Side-chain requirements of a helical minibinder on the Kosmotoga anti-sigma-factor antagonist

The surface covered here is a greasy patch edged with positive charge, formed mostly by helices of an anti-sigma-factor antagonist from Kosmotoga. The chain shown may be one domain of a longer protein. The binder is a minibinder of 73 residues. All structures and binding outcomes below come from a structure prediction model; none has been measured.

Target sequence: MIKELVIDQDRFTASSCSELLSTIEKLTDFDILALNMKNVQLIDSSGVATLLILRRKLEFKGKRLVILSPTPNVKRVFMIMGINKVLEIVDNLSEVSDNREKK
Starting binder sequence: PSLPDAILEDAQIVMDAMRPNIVLLKAMTKAARKAGDPDEAASLKQMGKDLKVALPNFRNFILREKGIMRANQ

Computed backbone of the complex, before any changes:
């Protein structure tokens, strides 16, 4: 089951990260969290680090993090920081495979 | 591995990618100047400056998280 969460802020920085982590820890009944970043125009290194922390927190609960629809500016940050090596990034949900499709 | 160790593992992968990208952006800036494209050179130079600031900030954030996790053990 995929749960989509839209980040409704144009900046994803350290000040927005603790609220996001708290919100996500309360979510249940999903296998994949799709974090929709279509509205995010700016991310800094604290924001990137928060996404890494979130991925592993979810993984330790048997869940996956997917970054959905990042803007061109955010994609550029992801590429030059090399975040694509550790985060799953897609432009639309049709790109996400689940365990049923892989089995 | 523990959760703090797994986070540090991922952080190390990212930092290992950032360092050669800083070098690459410097080389690309020089190439854009040689090609007579000053707008591209300025854009690439700014990306290199941003990444140079991002690397130590990212590392310090991760080290702070590691210290917090160890203090809780």
């Amino acid at each position: 089951m995929i749960k989509e969460l839209v980040i409704d802020q144009d900046r994803f920085t350290a000040s927005s990260c603790s609220e996001l982590l708290s919100t996500i820890e309360k979510l249940t009944d999903f296998d994949i969290l799709a974090l929709n970043m279509k509205n995010v125009q700016l991310i800094d290194s604290s924001g990137v680090a928060t996404l890494l922390i979130l991925r592993r927190k979810l993984e330790f609960k048997g869940k996956r993090l997917v970054i959905l629809s990042p803007t061109p500016n955010v994609k550029r940050v992801f590429m030059i920081m090399g975040i694509n090596k550790v985060l799953e990034i897609v432009d639309n949900l049709s790109e996400v495979s689940d365990n049923r499709e892989k089995k | 591995p523990s959760l703090p160790d797994a986070i540090l593992e991922d952080a190390q992968i990212v930092m290992d990618a950032m360092r050669p990208n800083i070098v690459l952006l410097k080389a690309m800036t020089k190439a854009a100047r040689k090609a007579g494209d000053p707008d591209e050179a300025a854009s690439l130079k700014q990306m290199g400056k941003d990444l140079k600031v991002a690397l130590p900030n990212f590392r310090n954030f991760i080290l702070r998280e590691k210290g917090i996790m160890r203090a809780n053990q």

On the target, Ala49, Leu52, Ile53, Ile80, Met81 and Ile83 supply the greasy centre, while Arg55, Arg56, Lys57 and Lys85 supply the charge. Two binder helices lie across it. In helix 1, Leu3, Ala6, Ile7, Asp10, Ile13, Val14, Ala17, Met18 and Asn21 face the target; in helix 2, Met47, Leu51, Phe58, Phe61, Ile62 and Glu65 do. Each design below changes the best binder so far, called the parent, and replaces it only if predicted to bind better.

1. On this prediction, L3A would make binding much weaker, and the parent is kept. Leu3, near the start of helix 1, rests against the target's Arg56, Lys57 and Phe60. The model cannot place the alanine variant confidently, so its new contacts are unknown. Alanine is probably too small to cover this site.

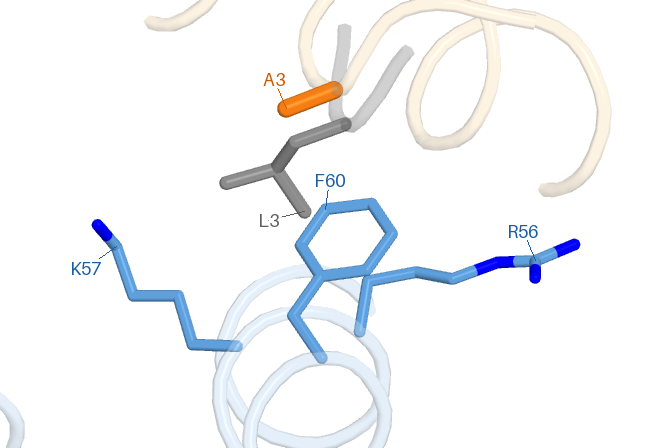
Close-up of L3A near target residues Arg56, Lys57 and Phe60, with the old side chain gray, the new one orange and the target blue. These views use one predicted model apiece and draw its polar contacts as dashes; the description keeps to bonds found in a majority of the models.

2. For binding to the target, V14Y is predicted to be detrimental, and the parent stays. Val14, midway along helix 1, sits against the target's Met81 and Ile83. Tyrosine keeps both contacts and adds a side-chain hydrogen bond to the backbone of Met81. Nearby, however, Asp10 loses its packing on Arg56 and Val86, and Ile13 loses Lys85. The larger ring may cost more in neighbouring contacts than its hydrogen bond returns.

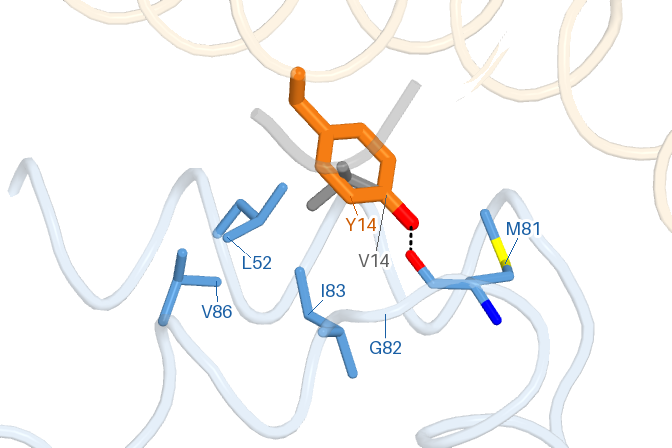
Close-up of V14Y beside target residues Leu52, Met81, Gly82, Ile83 and Val86.

3. When A6Y + D10N is introduced into the parent, predicted binding declines sharply, and the pair is dropped. Ala6 lies against the target's Arg56 and Phe60; Asp10 forms salt bridges with Arg55 and Arg56 and also touches Val86. Neither replacement is placed confidently. Asparagine has no charge to offer the two arginines, which may account for part of the loss, but the pair cannot be separated.

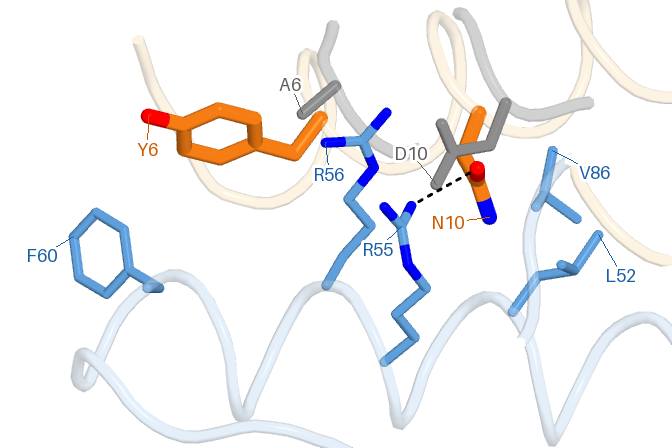
Close-up of A6Y and D10N near target residues Leu52, Arg55, Arg56, Phe60 and Val86.

4. If L3M + F58G is tested, it should come out far behind the parent, which is retained. Phe58, in helix 2, spreads over the target's Val48, Ala49, Leu52 and Met81, while Leu3 covers Arg56, Lys57 and Phe60. The model finds no reliable placement for either new residue. Glycine has no side chain with which to fill a greasy site, a likely contributor, though the share due to L3M is unknown.

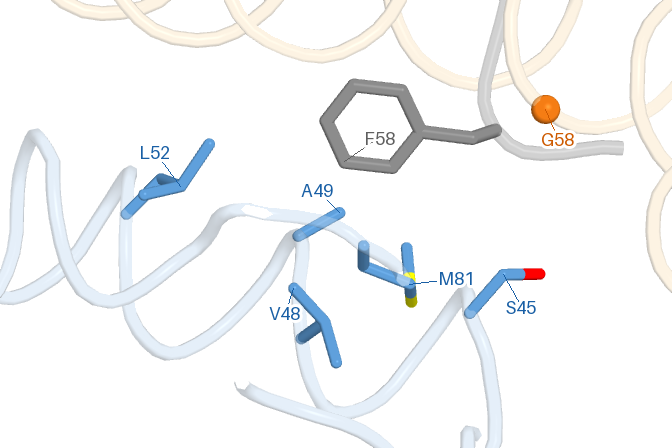
Close-up of F58G, laid onto the earlier design's pose, with target residues Ser45, Val48, Ala49, Leu52 and Met81.

5. P1S + K26E, compared with the parent, is predicted to bind better, and it becomes the new parent. Residue 1, in the loop before helix 1, only grazes the target's Phe60, as either proline or serine. Residue 26, in helix 1, has no lasting contact with the target before or after its charge is reversed. The contacts therefore do not explain the gain, nor show which mutation matters.

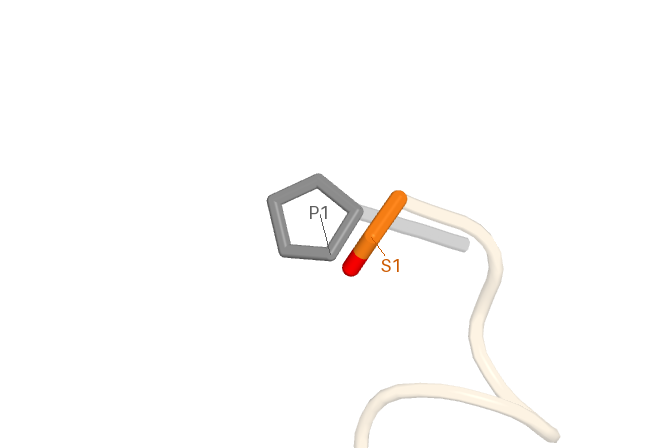
Close-up of P1S, with no target residue close enough to be drawn.

6. For this binder, L3T + A54K is predicted to hinder binding severely, and the parent is unchanged. Thr3 keeps Arg56 but loses Lys57 and Phe60. Residue 54, in helix 2, previously only brushed the target's Ser45; as lysine it makes a hydrogen bond to Ser45 through its own backbone and packs against Val77 and Met81. Elsewhere, Ala6 loses Phe60, Glu9 its salt bridge with Arg56, and Phe61 its contact with Ile53. Threonine is smaller and more polar than leucine, which may weaken this end of helix 1.

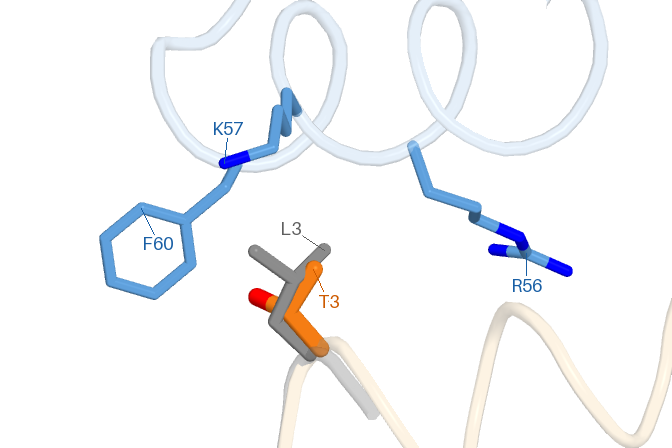
Close-up of L3T beside target residues Arg56, Lys57 and Phe60.

7. On this prediction, E65N would make binding no different, so the parent is kept. Glu65, near the end of helix 2, lies against the target's Ile53, and Asn65 scarcely reaches it. Phe61 also loses Ile53, while Asp10 gains Leu52. Glu65 has no charged partner on the target, so losing its charge probably costs little.

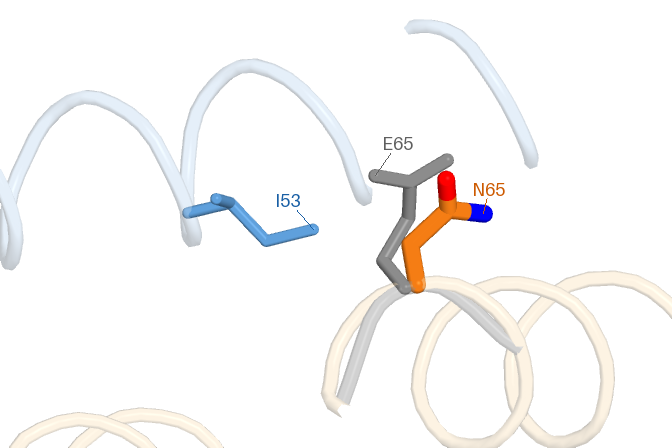
Close-up of E65N near target residue Ile53.

8. For binding to the target, A6W is predicted to be strongly detrimental, and it is not carried forward. Trp6 still packs on the target's Arg56 and Phe60 and gains a hydrogen bond from its own backbone to Arg56. Asp10 also gains Leu52. Against this, Ile13 loses Lys85, and both Phe61 and Ile62 lose Ile53. So large a side chain probably disturbs the fit of the two helices, even though its own contacts survive.

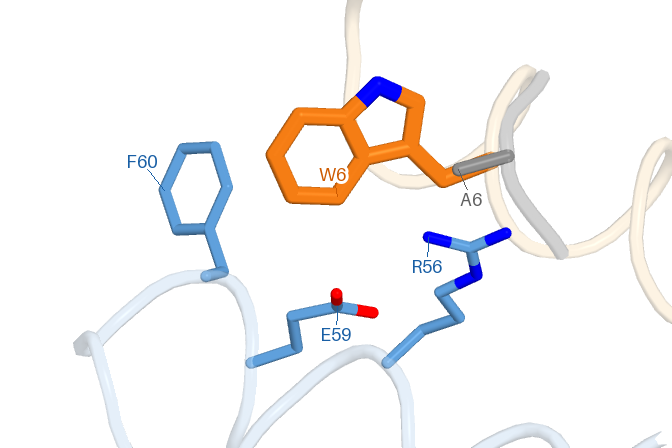
Close-up of A6W with target residues Arg56, Glu59 and Phe60.

9. When I13V + N57Q is introduced into the parent, predicted binding declines, and the parent remains. Val13, in helix 1, keeps its predecessor's contacts with the target's Lys85 and Val86. Residue 57, in helix 2, merely brushes Ser45 as either asparagine or glutamine. The one clear change is that Phe61 loses Ile53. Valine is slightly smaller than isoleucine, but the contacts do not settle which mutation is responsible.

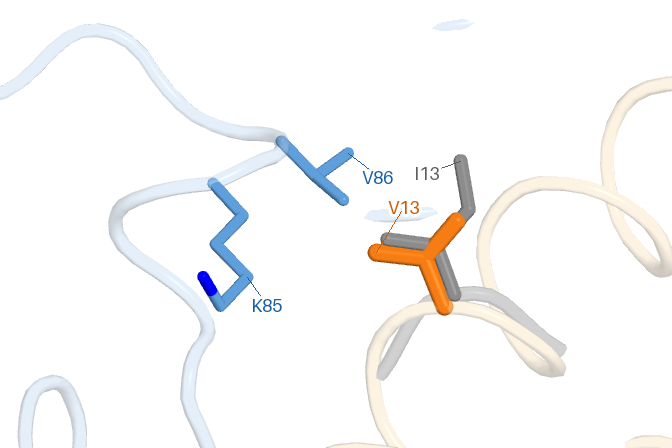
Close-up of I13V beside target residues Lys85 and Val86.

10. If M18F + L51V + N57Q is tested, it should come out far behind the parent, which stays in place. Met18, in helix 1, packs on the target's Met81, but Phe18 finds no stable partner. Leu51, in helix 2, covers Ile80 and Met81, whereas Val51 retains only Ile80. Gln57 changes nothing at Ser45. Ala6 gains a backbone hydrogen bond to Arg56, while Phe61 loses Ile53. The thinner cover over Met81 is a plausible cause, shared among mutations that cannot be ranked.

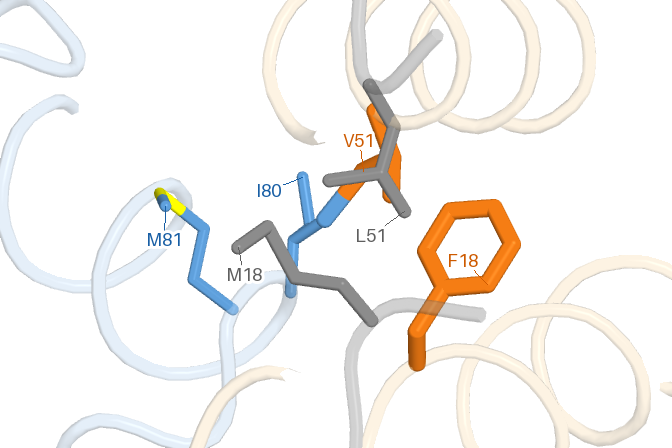
Close-up of M18F and L51V near target residues Ile80 and Met81.

11. A6G + A54I + E65I, compared with the parent, is predicted to bind worse, and is set aside. Gly6 hardly reaches the target's Arg56 and loses Phe60. Ile54 gains Met81, but Ile65 has no stable contact. Leu3 shifts from Arg56, Lys57 and Phe60 to Ile53, and Pro4 now meets Ile53 and Arg56. Glycine's flexibility may loosen the start of helix 1, although three mutations act together here.

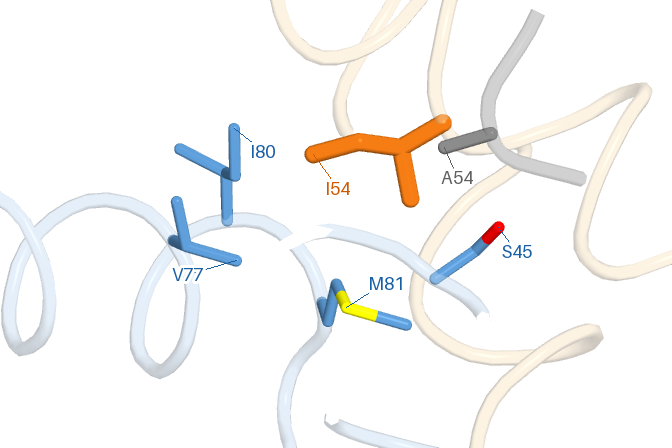
Close-up of A54I with target residues Ser45, Val77, Ile80 and Met81.

12. For this binder, P20S is predicted to help binding, and it joins the parent. Residue 20, in helix 1, has no lasting contact with the target as either proline or serine. Nearby, Asp10 gains Leu52, and Val14 exchanges Met81 for Val86. Proline fits poorly within a helix, so serine may let helix 1 settle better against the target.

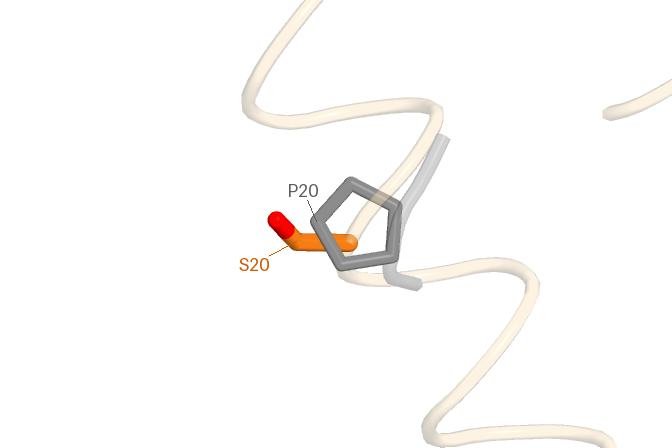
Close-up of P20S, with no target residue close enough to be drawn.

13. On this prediction, M47L + L51Q would make binding weaker, so the parent is retained. Met47, in helix 2, rests on the target's Ile80, and Leu47 loses that contact. Gln51 only skims Ile80 and no longer packs on Met81. Val14 regains Met81 but gives up Val86, Asp10 loses Leu52, Ala17 loses Lys85, and Phe58 gains Ser45. A polar glutamine suits this greasy site poorly, though M47L may also contribute.

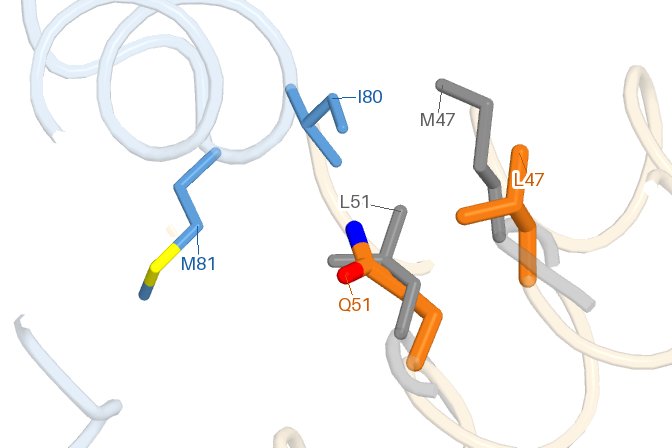
Close-up of M47L and L51Q beside target residues Ile80 and Met81.

14. For binding to the target, D39K + E65N is predicted to be neutral, and the parent is kept. Residue 39, in helix 2, stays clear of the target even with its charge reversed. Asn65 lightly touches Cys17 and Ile53, while Met69 gains Ile53. That new contact may offset the loss of Glu65's packing.

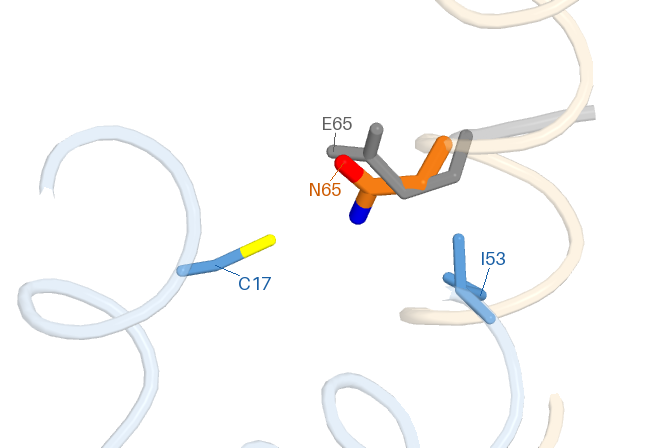
Close-up of E65N near target residues Cys17 and Ile53.

15. When L51A + F58Q is introduced into the parent, predicted binding declines sharply, and the parent stands. Ala51 barely meets the target's Ile80 and loses Met81; Gln58 has only slight contact with Leu52 and Met81 and loses Ala49. Ala6 gains a backbone hydrogen bond to Arg56, Asn21 a side-chain one to the backbone of Met79, and Val14 regains Met81. Yet Asp10 loses Leu52, Phe61 loses Ser46 and Ile62 loses Ala49. Hydrogen bonds at the edge probably cannot replace greasy cover at the centre.

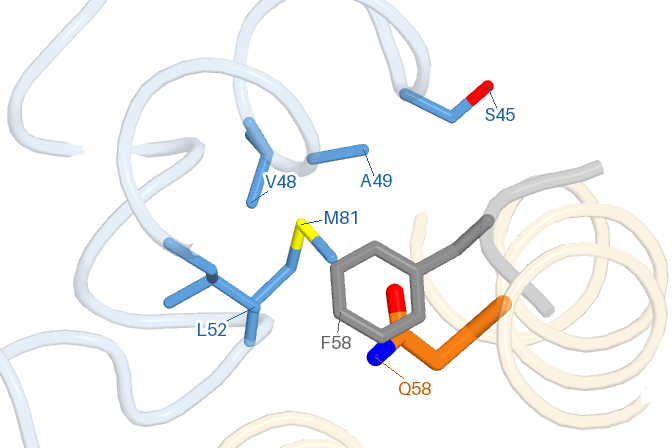
Close-up of F58Q with target residues Ser45, Val48, Ala49, Leu52 and Met81.

16. If N57R + K66T + G67A is tested, it should come out ahead of the parent, and it is carried forward. Arg57 grazes the target's Ser45 just as asparagine does. Residues 66 and 67, near the end of helix 2, have no lasting contact before or after. Alanine favours helix more than glycine does, which might steady this end, but the contacts neither explain the gain nor divide it among the three.

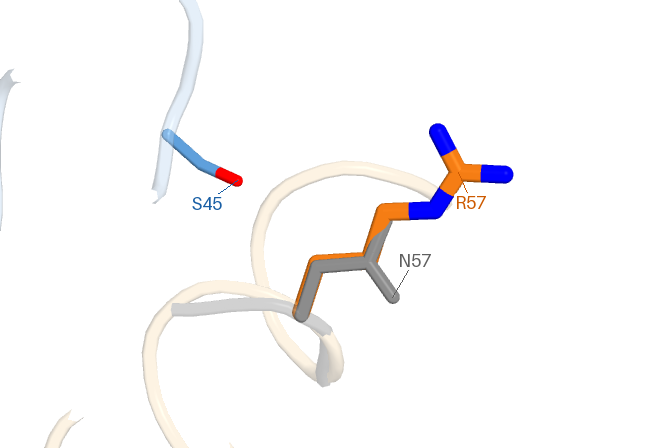
Close-up of N57R near target residue Ser45.

This last design is the best overall, and is predicted to bind far better than the starting binder. It carries P1S, K26E, P20S, N57R, K66T and G67A, none at a position with more than a grazing contact.

Final binder sequence: SSLPDAILEDAQIVMDAMRSNIVLLEAMTKAARKAGDPDEAASLKQMGKDLKVALPRFRNFILRETAIMRANQ

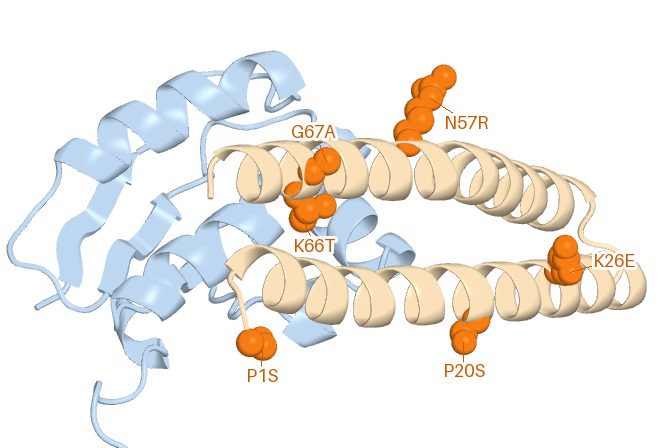
The whole final complex, with the target pale blue, the binder pale orange and the side chains that differ from the start shown as orange spheres.

What this target wants from a binder, as far as the predictions go, is a greasy face with a well-placed negative charge. At position 3, they favor leucine: alanine alone is much worse, and methionine and threonine fail in company. Position 6 favors alanine, since tryptophan alone is strongly unfavorable; tyrosine and glycine also appear only in weaker designs, but alongside other mutations. Position 14 favors valine over tyrosine.

In helix 2, Phe58 and Leu51 cover the centre around Ala49, Leu52, Ile80 and Met81. Every design that shrinks them or makes them polar is predicted to be worse, though never through one mutation alone. Met18, Met47 and Ile13 are best kept for now, on similarly shared evidence. Asp10 faces Arg55 and Arg56, where a negative charge makes chemical sense, but its loss was tried only together with A6Y. Position 65 is more tolerant: asparagine looks neutral there.

The predictions therefore favor keeping the greasy contacts intact, avoiding bulk at positions 6 and 14, and looking for gains away from the interface. P20S is the clearest case, being the only favorable mutation tested alone.